Mutating a nanobody against a Bacillaceae cupin

The target was a cupin from Bacillaceae: MEKRSIKEAMEFNEDRFSKVDVFKTKNGTLFMLNFLPNQQMPAHNHPGYELYLHVTKGSGTFTIDGNDAEVEKNDVVHVAGDEQLSFRNTGENPVSIYVTMSRVKE

The starting nanobody, numbered sequentially along its chain, was: EVQLQASGGGLVQAGGSLRLSCAASRSLLSFVVAGWYRQAPGKQRELVASITRDGKADYPDSVKGRFAISRDNAENTVYLQMNSLKPEDTAVYYCNTMDPSFDEFWGQGTQVTVSS

Backbone model:
């Protein structure tokens, strides 16, 4: 049994959003993405995986295949591997997103 | 062990053009997105172009219509064509790539200076 706290994965970098691993296995990965104001990740997809994006801090808008989804703390968004996902922190406060990324089809 | 080598910067007059290159030590097909960022002194690094594995490009309004990103999978190289350059485009330009696991790889910067 291993226990880890996602509060300790809230690490922010001035130059770029951060990715902080929580658990990493061959079938899936759990990590935190942390965005200071104006930080972003461009649109991309994740073939062969699915994602659950859990907003643990702050609020913002995901864009998924060109469709906006406004989210706040405690919201969870499912993203299929073939969907294009992007995010930009357009607010004035930090945003943390806990990501569960799992392999689809065994 | 992914290495990205950015080149093509220099001094150019306003209205001029430059083409930046970013050579990857690994197949570009191993990444889900590649991009160009820039950072002027005292400012945050900002995205100026991105291109997906499928070739879909995206740009912020500040450079849309003036900058064009492209990729050459045979040469493992990503390009940024910068036209109609303005003094405000002066910055160090960085290329990066991201793999399917959200791991990013960065090149060293190349300086672009646009004189009025």
């Amino acid at each position: 049994m291993e226990k880890r706290s996602i509060k300790e994965a809230m690490e922010f970098n001035e130059d770029r959003f951060s990715k902080v691993d929580v658990f990493k296995t061959k079938n899936g990965t759990l990590f935190m993405l942390n965005f200071l104001p104006n930080q972003q990740m461009p649109a991309h997809n994740h073939p062969g995986y699915e994602l659950y994006l859990h907003v643990t801090k702050g609020s913002g808008t995901f864009t998924i295949d060109g469709n906006d989804a406004e989210v706040e703390k405690n919201d969870v968004v499912h993203v299929a591997g073939d969907e294009q996902l992007s995010f930009r922190n357009t607010g004035e406060n930090p945003v943390s997103i806990y990501v569960t990324m799992s392999r689809v089809k065994e | 062990e992914v290495q990205l080598q950015a080149s093509g910067g220099g001094l150019v007059q306003a209205g001029g053009s430059l083409r930046l290159s970013c050579a990857a030590s690994r197949s570009l097909l191993s990444f889900v997105v590649a991009g160009w960022y820039r950072q002027a002194p005292g400012k945050q690094r900002e995205l100026v172009a991105s291109i997906t594995r499928d070739g879909k490009a995206d740009y912020p309004d500040s450079v849309k219509g003036r900058f064009a990103i492209s990729r050459d999978n045979a040469e493992n190289t990503v390009y940024l064509q910068m036209n109609s350059l303005k003094p405000e485009d002066t910055a160090v330009y960085y290329c990066n790539t991201m793999d399917p696991s959200f791991d990013e790889f960065w090149g060293q910067g190349t300086q672009v200076t646009v004189s009025s």

Every structure and outcome here is a computed view of the interface, and none was measured in a laboratory.

The binder bearing P100->D + D103->E was predicted to stick to the target less well than the starting design, which was kept. In CDR3, position 100 only grazed the target with either side chain. D103 had formed salt bridges with target K19 and K24, whereas the longer glutamate kept only K19 and lay near the target's negative D21, a possible source of repulsion.

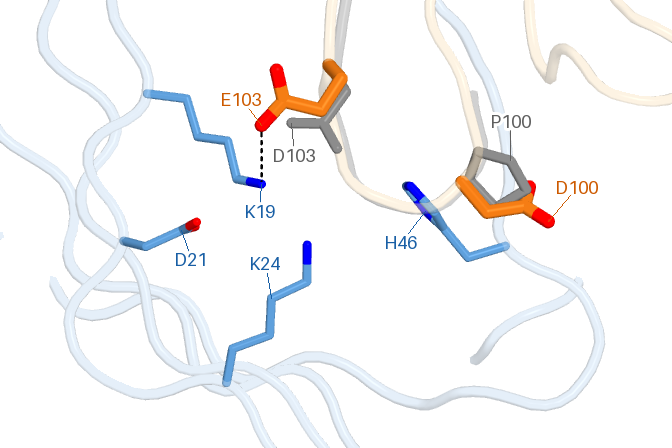
P100->D + D103->E near target K19, D21, K24 and H46, with old side chains gray, new ones orange and target residues blue. In every panel, a dashed line is a polar contact in that particular model; only those that persist from model to model count as bonds in the text.

With N96->D + F102->Y, the starting design was expected to remain the better binder. Binder position 96 lost its faint touch on target R16. F102 in CDR3 occupied a largely hydrophobic pocket including target F31, L33, M41 and L51. Tyrosine added hydrogen bonds to target H44 and H46 but lost L51, so its hydroxyl may have fitted poorly.

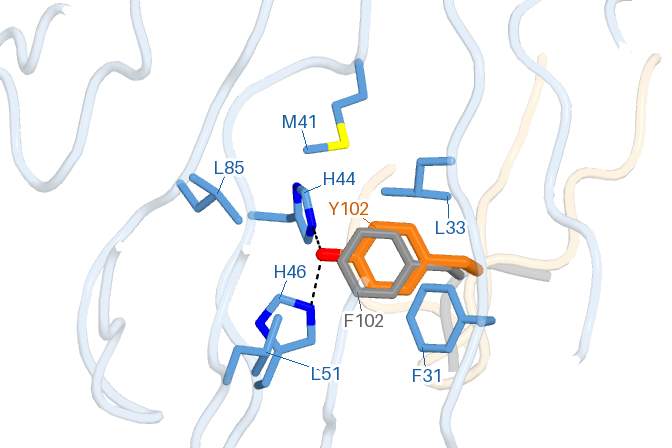
F102->Y among target F31, L33, M41, H44, H46 and L51.

When introduced into this binder, V32->F + P100->L was predicted to impair binding severely and was dropped. V32 in CDR1 had rested against target H44. The mutant could not be placed reliably on the target, leaving no contacts to explain the loss.

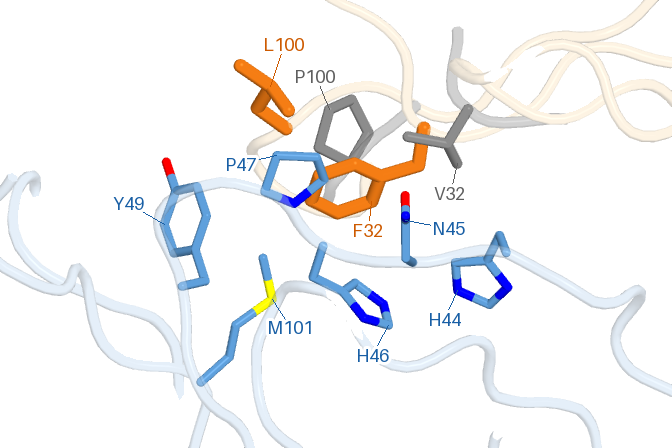
V32->F + P100->L near target H44, H46, P47 and Y49.

The candidate bearing P100->K + F102->M was predicted to bind better and became the best design so far. Where proline had scarcely reached, lysine lay against target H46, P47 and Y49, plausibly using the hydrocarbon part of its long side chain. Flexible methionine kept the phenylalanine's pocket contacts except target L51. Binder V32 also gained target P47, although binder S101 lost its backbone hydrogen bond to target K19.

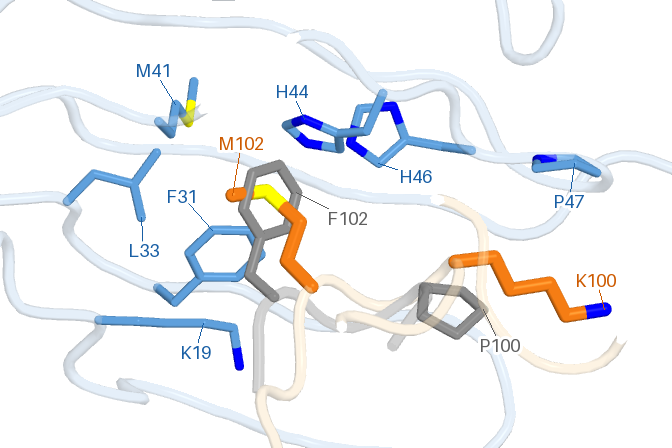
P100->K + F102->M beside target F31, L33, M41, H46 and P47.

Adding S50->W + N96->W was expected only to match the best design so far, so neither was kept. Both tryptophans, in CDR2 and CDR3, leaned on target P42, which the smaller residues had touched weakly or not at all. Binder V33 lost P42, however, and binder D103 lost its salt bridge to target K19, perhaps cancelling the gains.

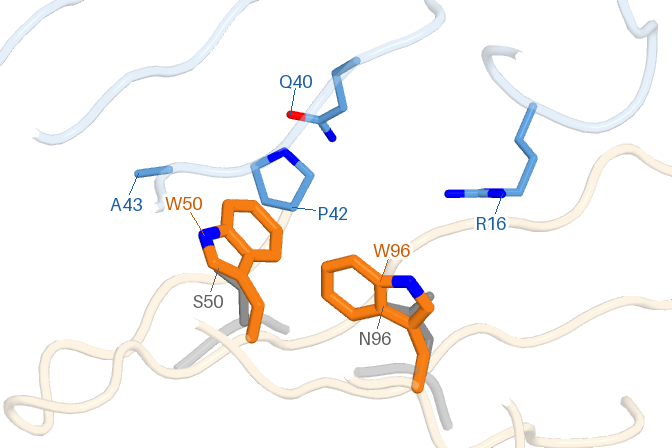
S50->W + N96->W near target R16, Q40 and P42.

Introducing S101->R + D103->P weakened predicted binding, and the pair was discarded. Serine had only brushed the target, while arginine reached target Y49 and M101 and hydrogen-bonded to T29 and the backbone of T25 and G28. Proline gave up the salt bridges to target K19 and K24 and may have constrained CDR3, possibly outweighing those additions.

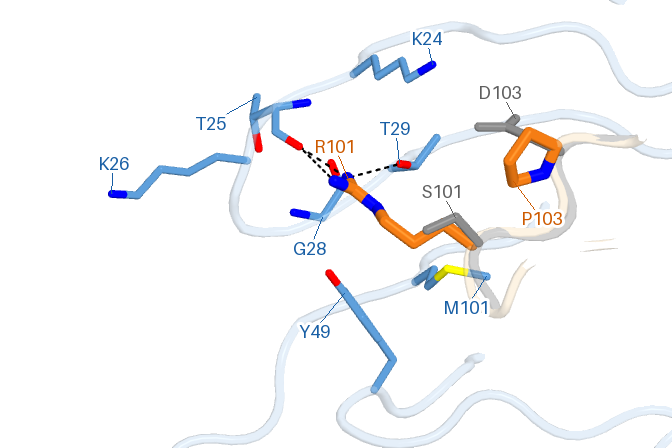
S101->R + D103->P near target K24, T25, G28, T29 and Y49.

The binder bearing N96->W + K100->W was predicted to hold the target less tightly than the best design so far. W96 again met target P42 as binder V33 lost it. W100 kept target Y49 but exchanged H46 and P47 for T29 and M101, and binder M102 lost target H44. The bulky rings may have disturbed the fit along this histidine-bearing target loop.

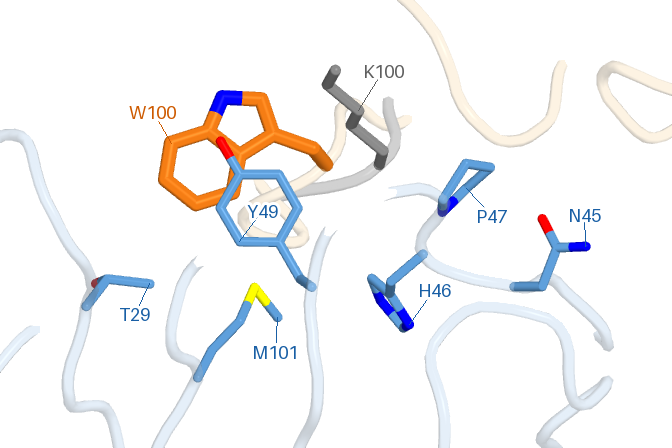
K100->W near target T29, H46, P47, Y49 and M101.

Against N96->W + M102->Y, the best design so far was expected to stay ahead. W96 reached target P42, and Y102 hydrogen-bonded to target H44 and H46 but lost target M101. Binder D103 also lost its bridge to target K19. Tyrosine had now accompanied a decline twice, though never alone, suggesting that extra hydrogen bonds need not help a hydrophobic pocket.

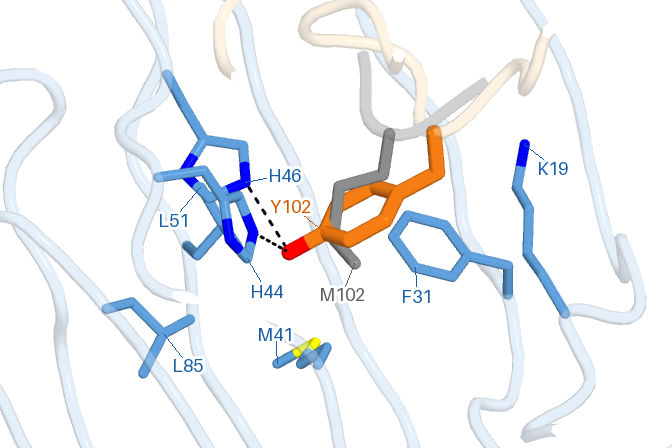
M102->Y among target K19, F31, M41, H44 and H46.

When introduced together, V32->I + R53->H sharply reduced predicted binding and was rejected. In CDR2, histidine replaced a glancing contact with target P47 by a closer one and hydrogen-bonded to N45. Yet binder I32 and K100 both lost P47, K100 lost target H46, and binder M98 lost target H44. Crowding around this loop could explain the cost.

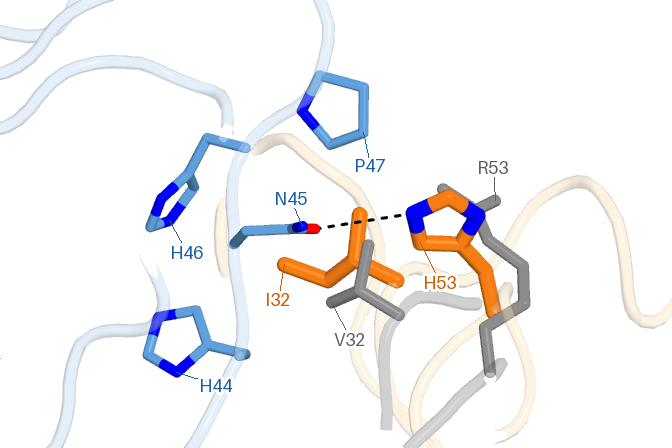
V32->I + R53->H beside target H44, N45, H46 and P47.

The binder bearing N96->S + E104->Q was predicted to stick far better and became the best design so far. S96 made no lasting target contact. In CDR3, E104 had formed a salt bridge with target R16, whereas neutral glutamine lay against F17 and hydrogen-bonded to its backbone. An amide can donate such a bond, which a carboxylate cannot. Binder framework residues Q44 and R45 gained contacts with target P37 and D15, respectively, while a few contacts elsewhere faded. Neither mutation could be credited alone.

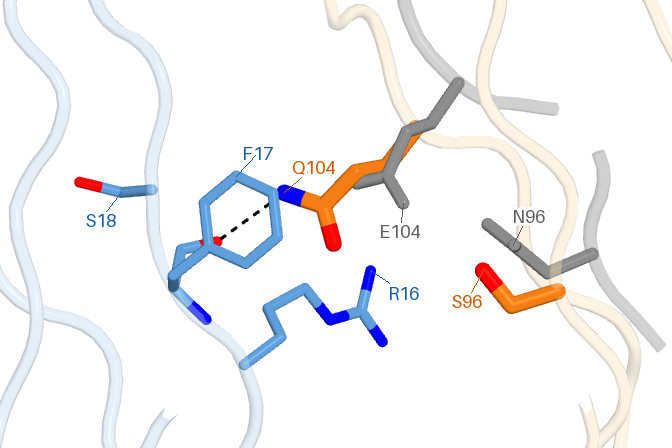
N96->S + E104->Q near target R16, F17 and S18.

With M102->F, the best design so far was expected to be matched, and methionine stayed. Phenylalanine retained target F31, L33, M41 and H46 and added H44, L51 and M101 without a clear benefit. Either hydrophobic side chain seemed to suit the pocket, which hinted that K100 had driven the earlier paired gain.

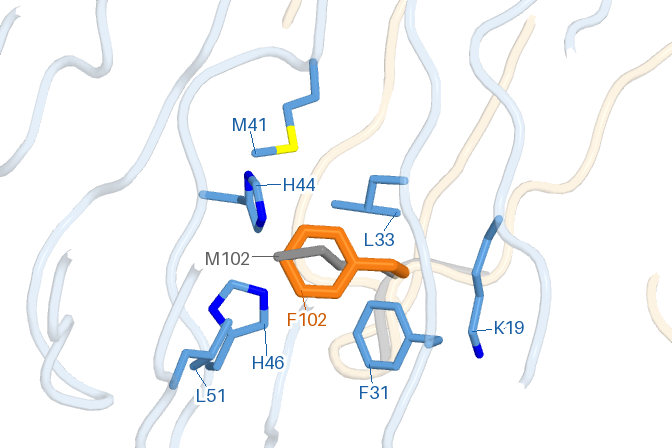
M102->F among target F31, L33, M41, H44, H46 and L51.

On its own, S101->V improved predicted binding and was carried forward. Valine preserved the backbone hydrogen bond to target K19, which serine had by then regained, and nestled against target T29, Y49 and M101. Covering this patch with a small nonpolar side chain probably helped. Binder V32 and K100 also recovered target P47 and H46, respectively.

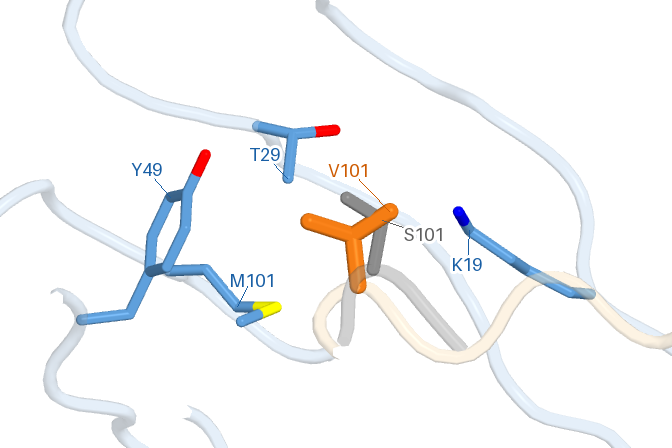
S101->V beside target K19, T29, Y49 and M101.

The candidate bearing V33->T + V101->L was predicted to bind about as well as the best design so far and was not adopted. In CDR1, threonine kept target H44 but traded P42 for a hydrogen bond to the backbone of A43. Leucine kept target K19, Y49 and M101 but lost T29, consistent with some tolerance for other nonpolar shapes.

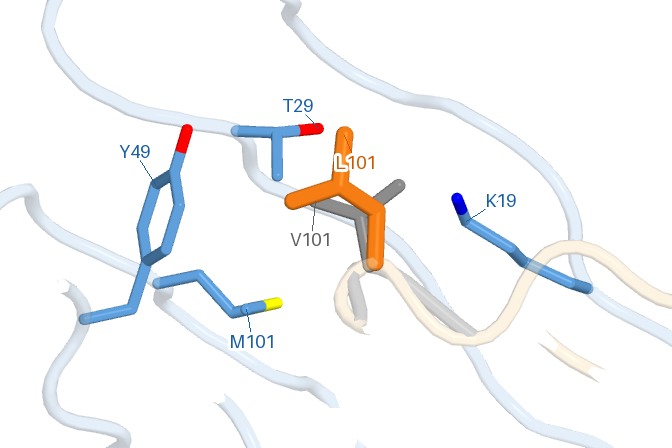
V101->L beside target K19, T29, Y49 and M101.

With S50->N, the best design so far was expected to remain the stronger binder. Serine had sat against target P42, but asparagine hardly reached it, and binder V32 lost target P47. Since tryptophan had maintained the P42 contact in a neutral pair, losing that contact seemed a likelier cause than size alone.

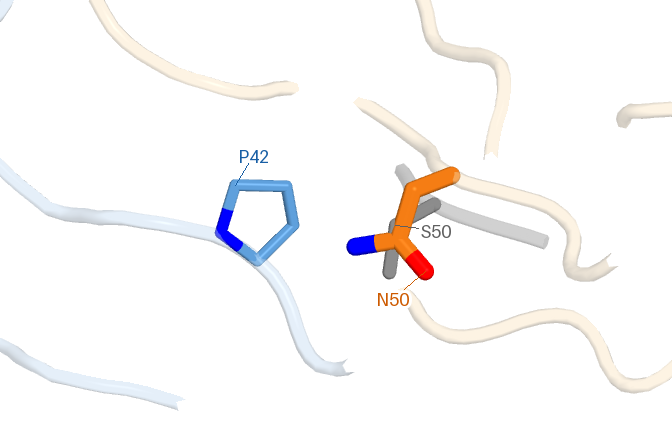
S50->N beside target P42.

When introduced into this binder, R53->V had essentially no effect on predicted binding, and arginine stayed. A marginal contact with target P47 disappeared, suggesting that this CDR2 side chain contributed little.

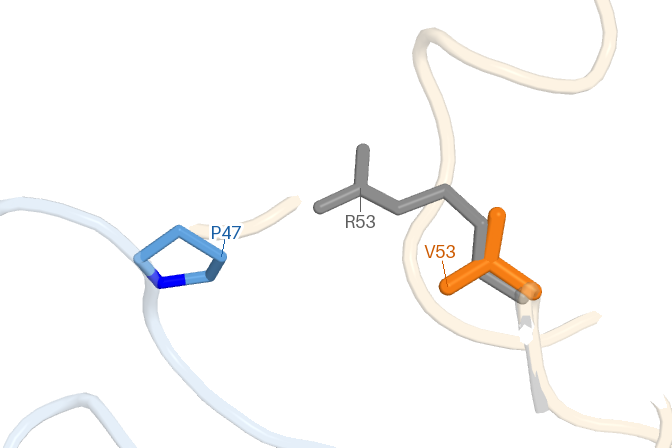
R53->V near target P47.

The binder bearing V101->D was predicted to stick less well than the best design so far. Aspartate retained the backbone hydrogen bond to target K19 but lost T29, Y49 and M101, and binder V32, S50 and K100 each lost a contact. A short, charged side chain was probably a poor cover for this patch.

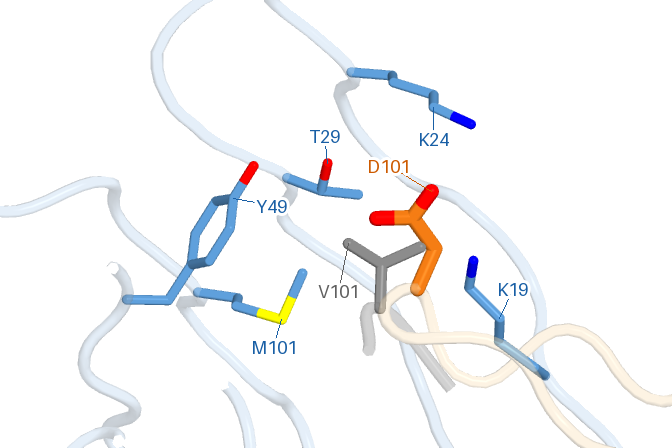
V101->D near target K19, K24, T29, Y49 and M101.

Against V32->A + V101->D, the best design so far was also expected to keep its lead. Alanine kept target H44 but no longer reached P47, while aspartate again abandoned the patch around target Y49. Because V101->D had been unfavorable alone, the effect of alanine remained uncertain.

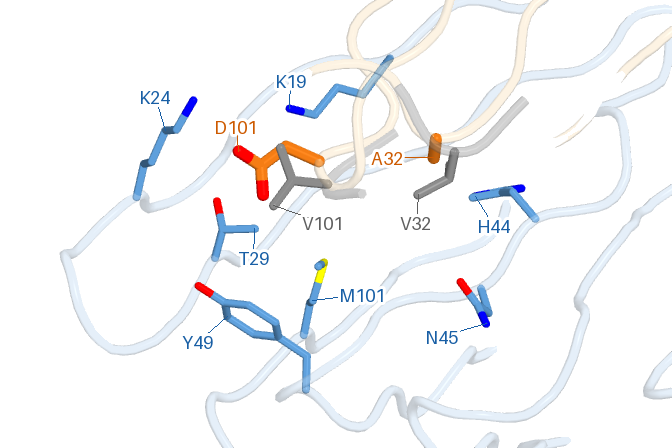
V32->A + V101->D near target T29, H44, Y49 and M101.

Introducing Q104->L impaired predicted binding, so glutamine was kept. Leucine still lay against target F17 but could not hydrogen-bond to its backbone, and binder D103 sat near the like-charged target D21. This suggested that glutamine's amide offered more than simple removal of a charge.

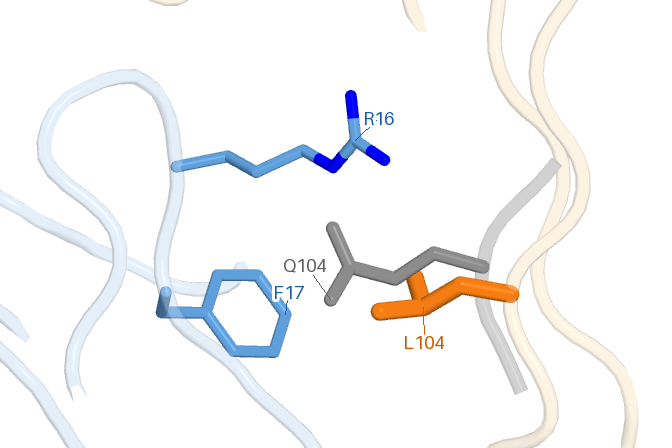
Q104->L beside target R16 and F17.

The best design overall carried N96->S + P100->K + S101->V + F102->M + E104->Q, all in CDR3. It had a confidently modelled interface and was predicted to bind far better than the start.

Its sequence was: EVQLQASGGGLVQAGGSLRLSCAASRSLLSFVVAGWYRQAPGKQRELVASITRDGKADYPDSVKGRFAISRDNAENTVYLQMNSLKPEDTAVYYCSTMDKVMDQFWGQGTQVTVSS

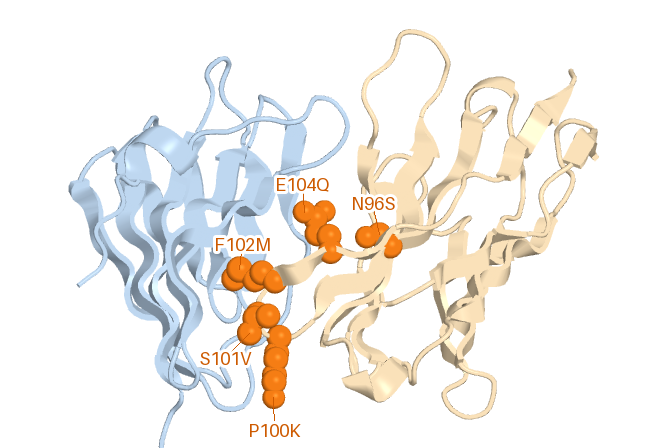
The final complex, with the target pale blue, the binder pale orange and side chains that differ from the start as orange spheres.

For this target, the predictions favored an interface carried by binder positions 100 to 104. They favored lysine at 100 along target H46, P47 and Y49, a nonpolar valine or possibly leucine at 101 against target Y49 and M101, and methionine or phenylalanine at 102 in the pocket around target F31, L33 and M41. The best design kept aspartate at 103 for target K19 and used glutamine at 104 to hydrogen-bond to the backbone of target F17. Binder V32, V33 and S50 supported these along the target loop from P42 to P47, with a small serine at binder position 96.

The predictions argued most directly against binder D101, L104 and N50, each unfavorable alone. Tyrosine at 102, tryptophan at 100, larger residues at 32 and replacements for D103 also looked best avoided, although they were tried only in pairs. Added bulk or hydrogen bonds generally brought no predicted benefit when established contacts were lost along the way.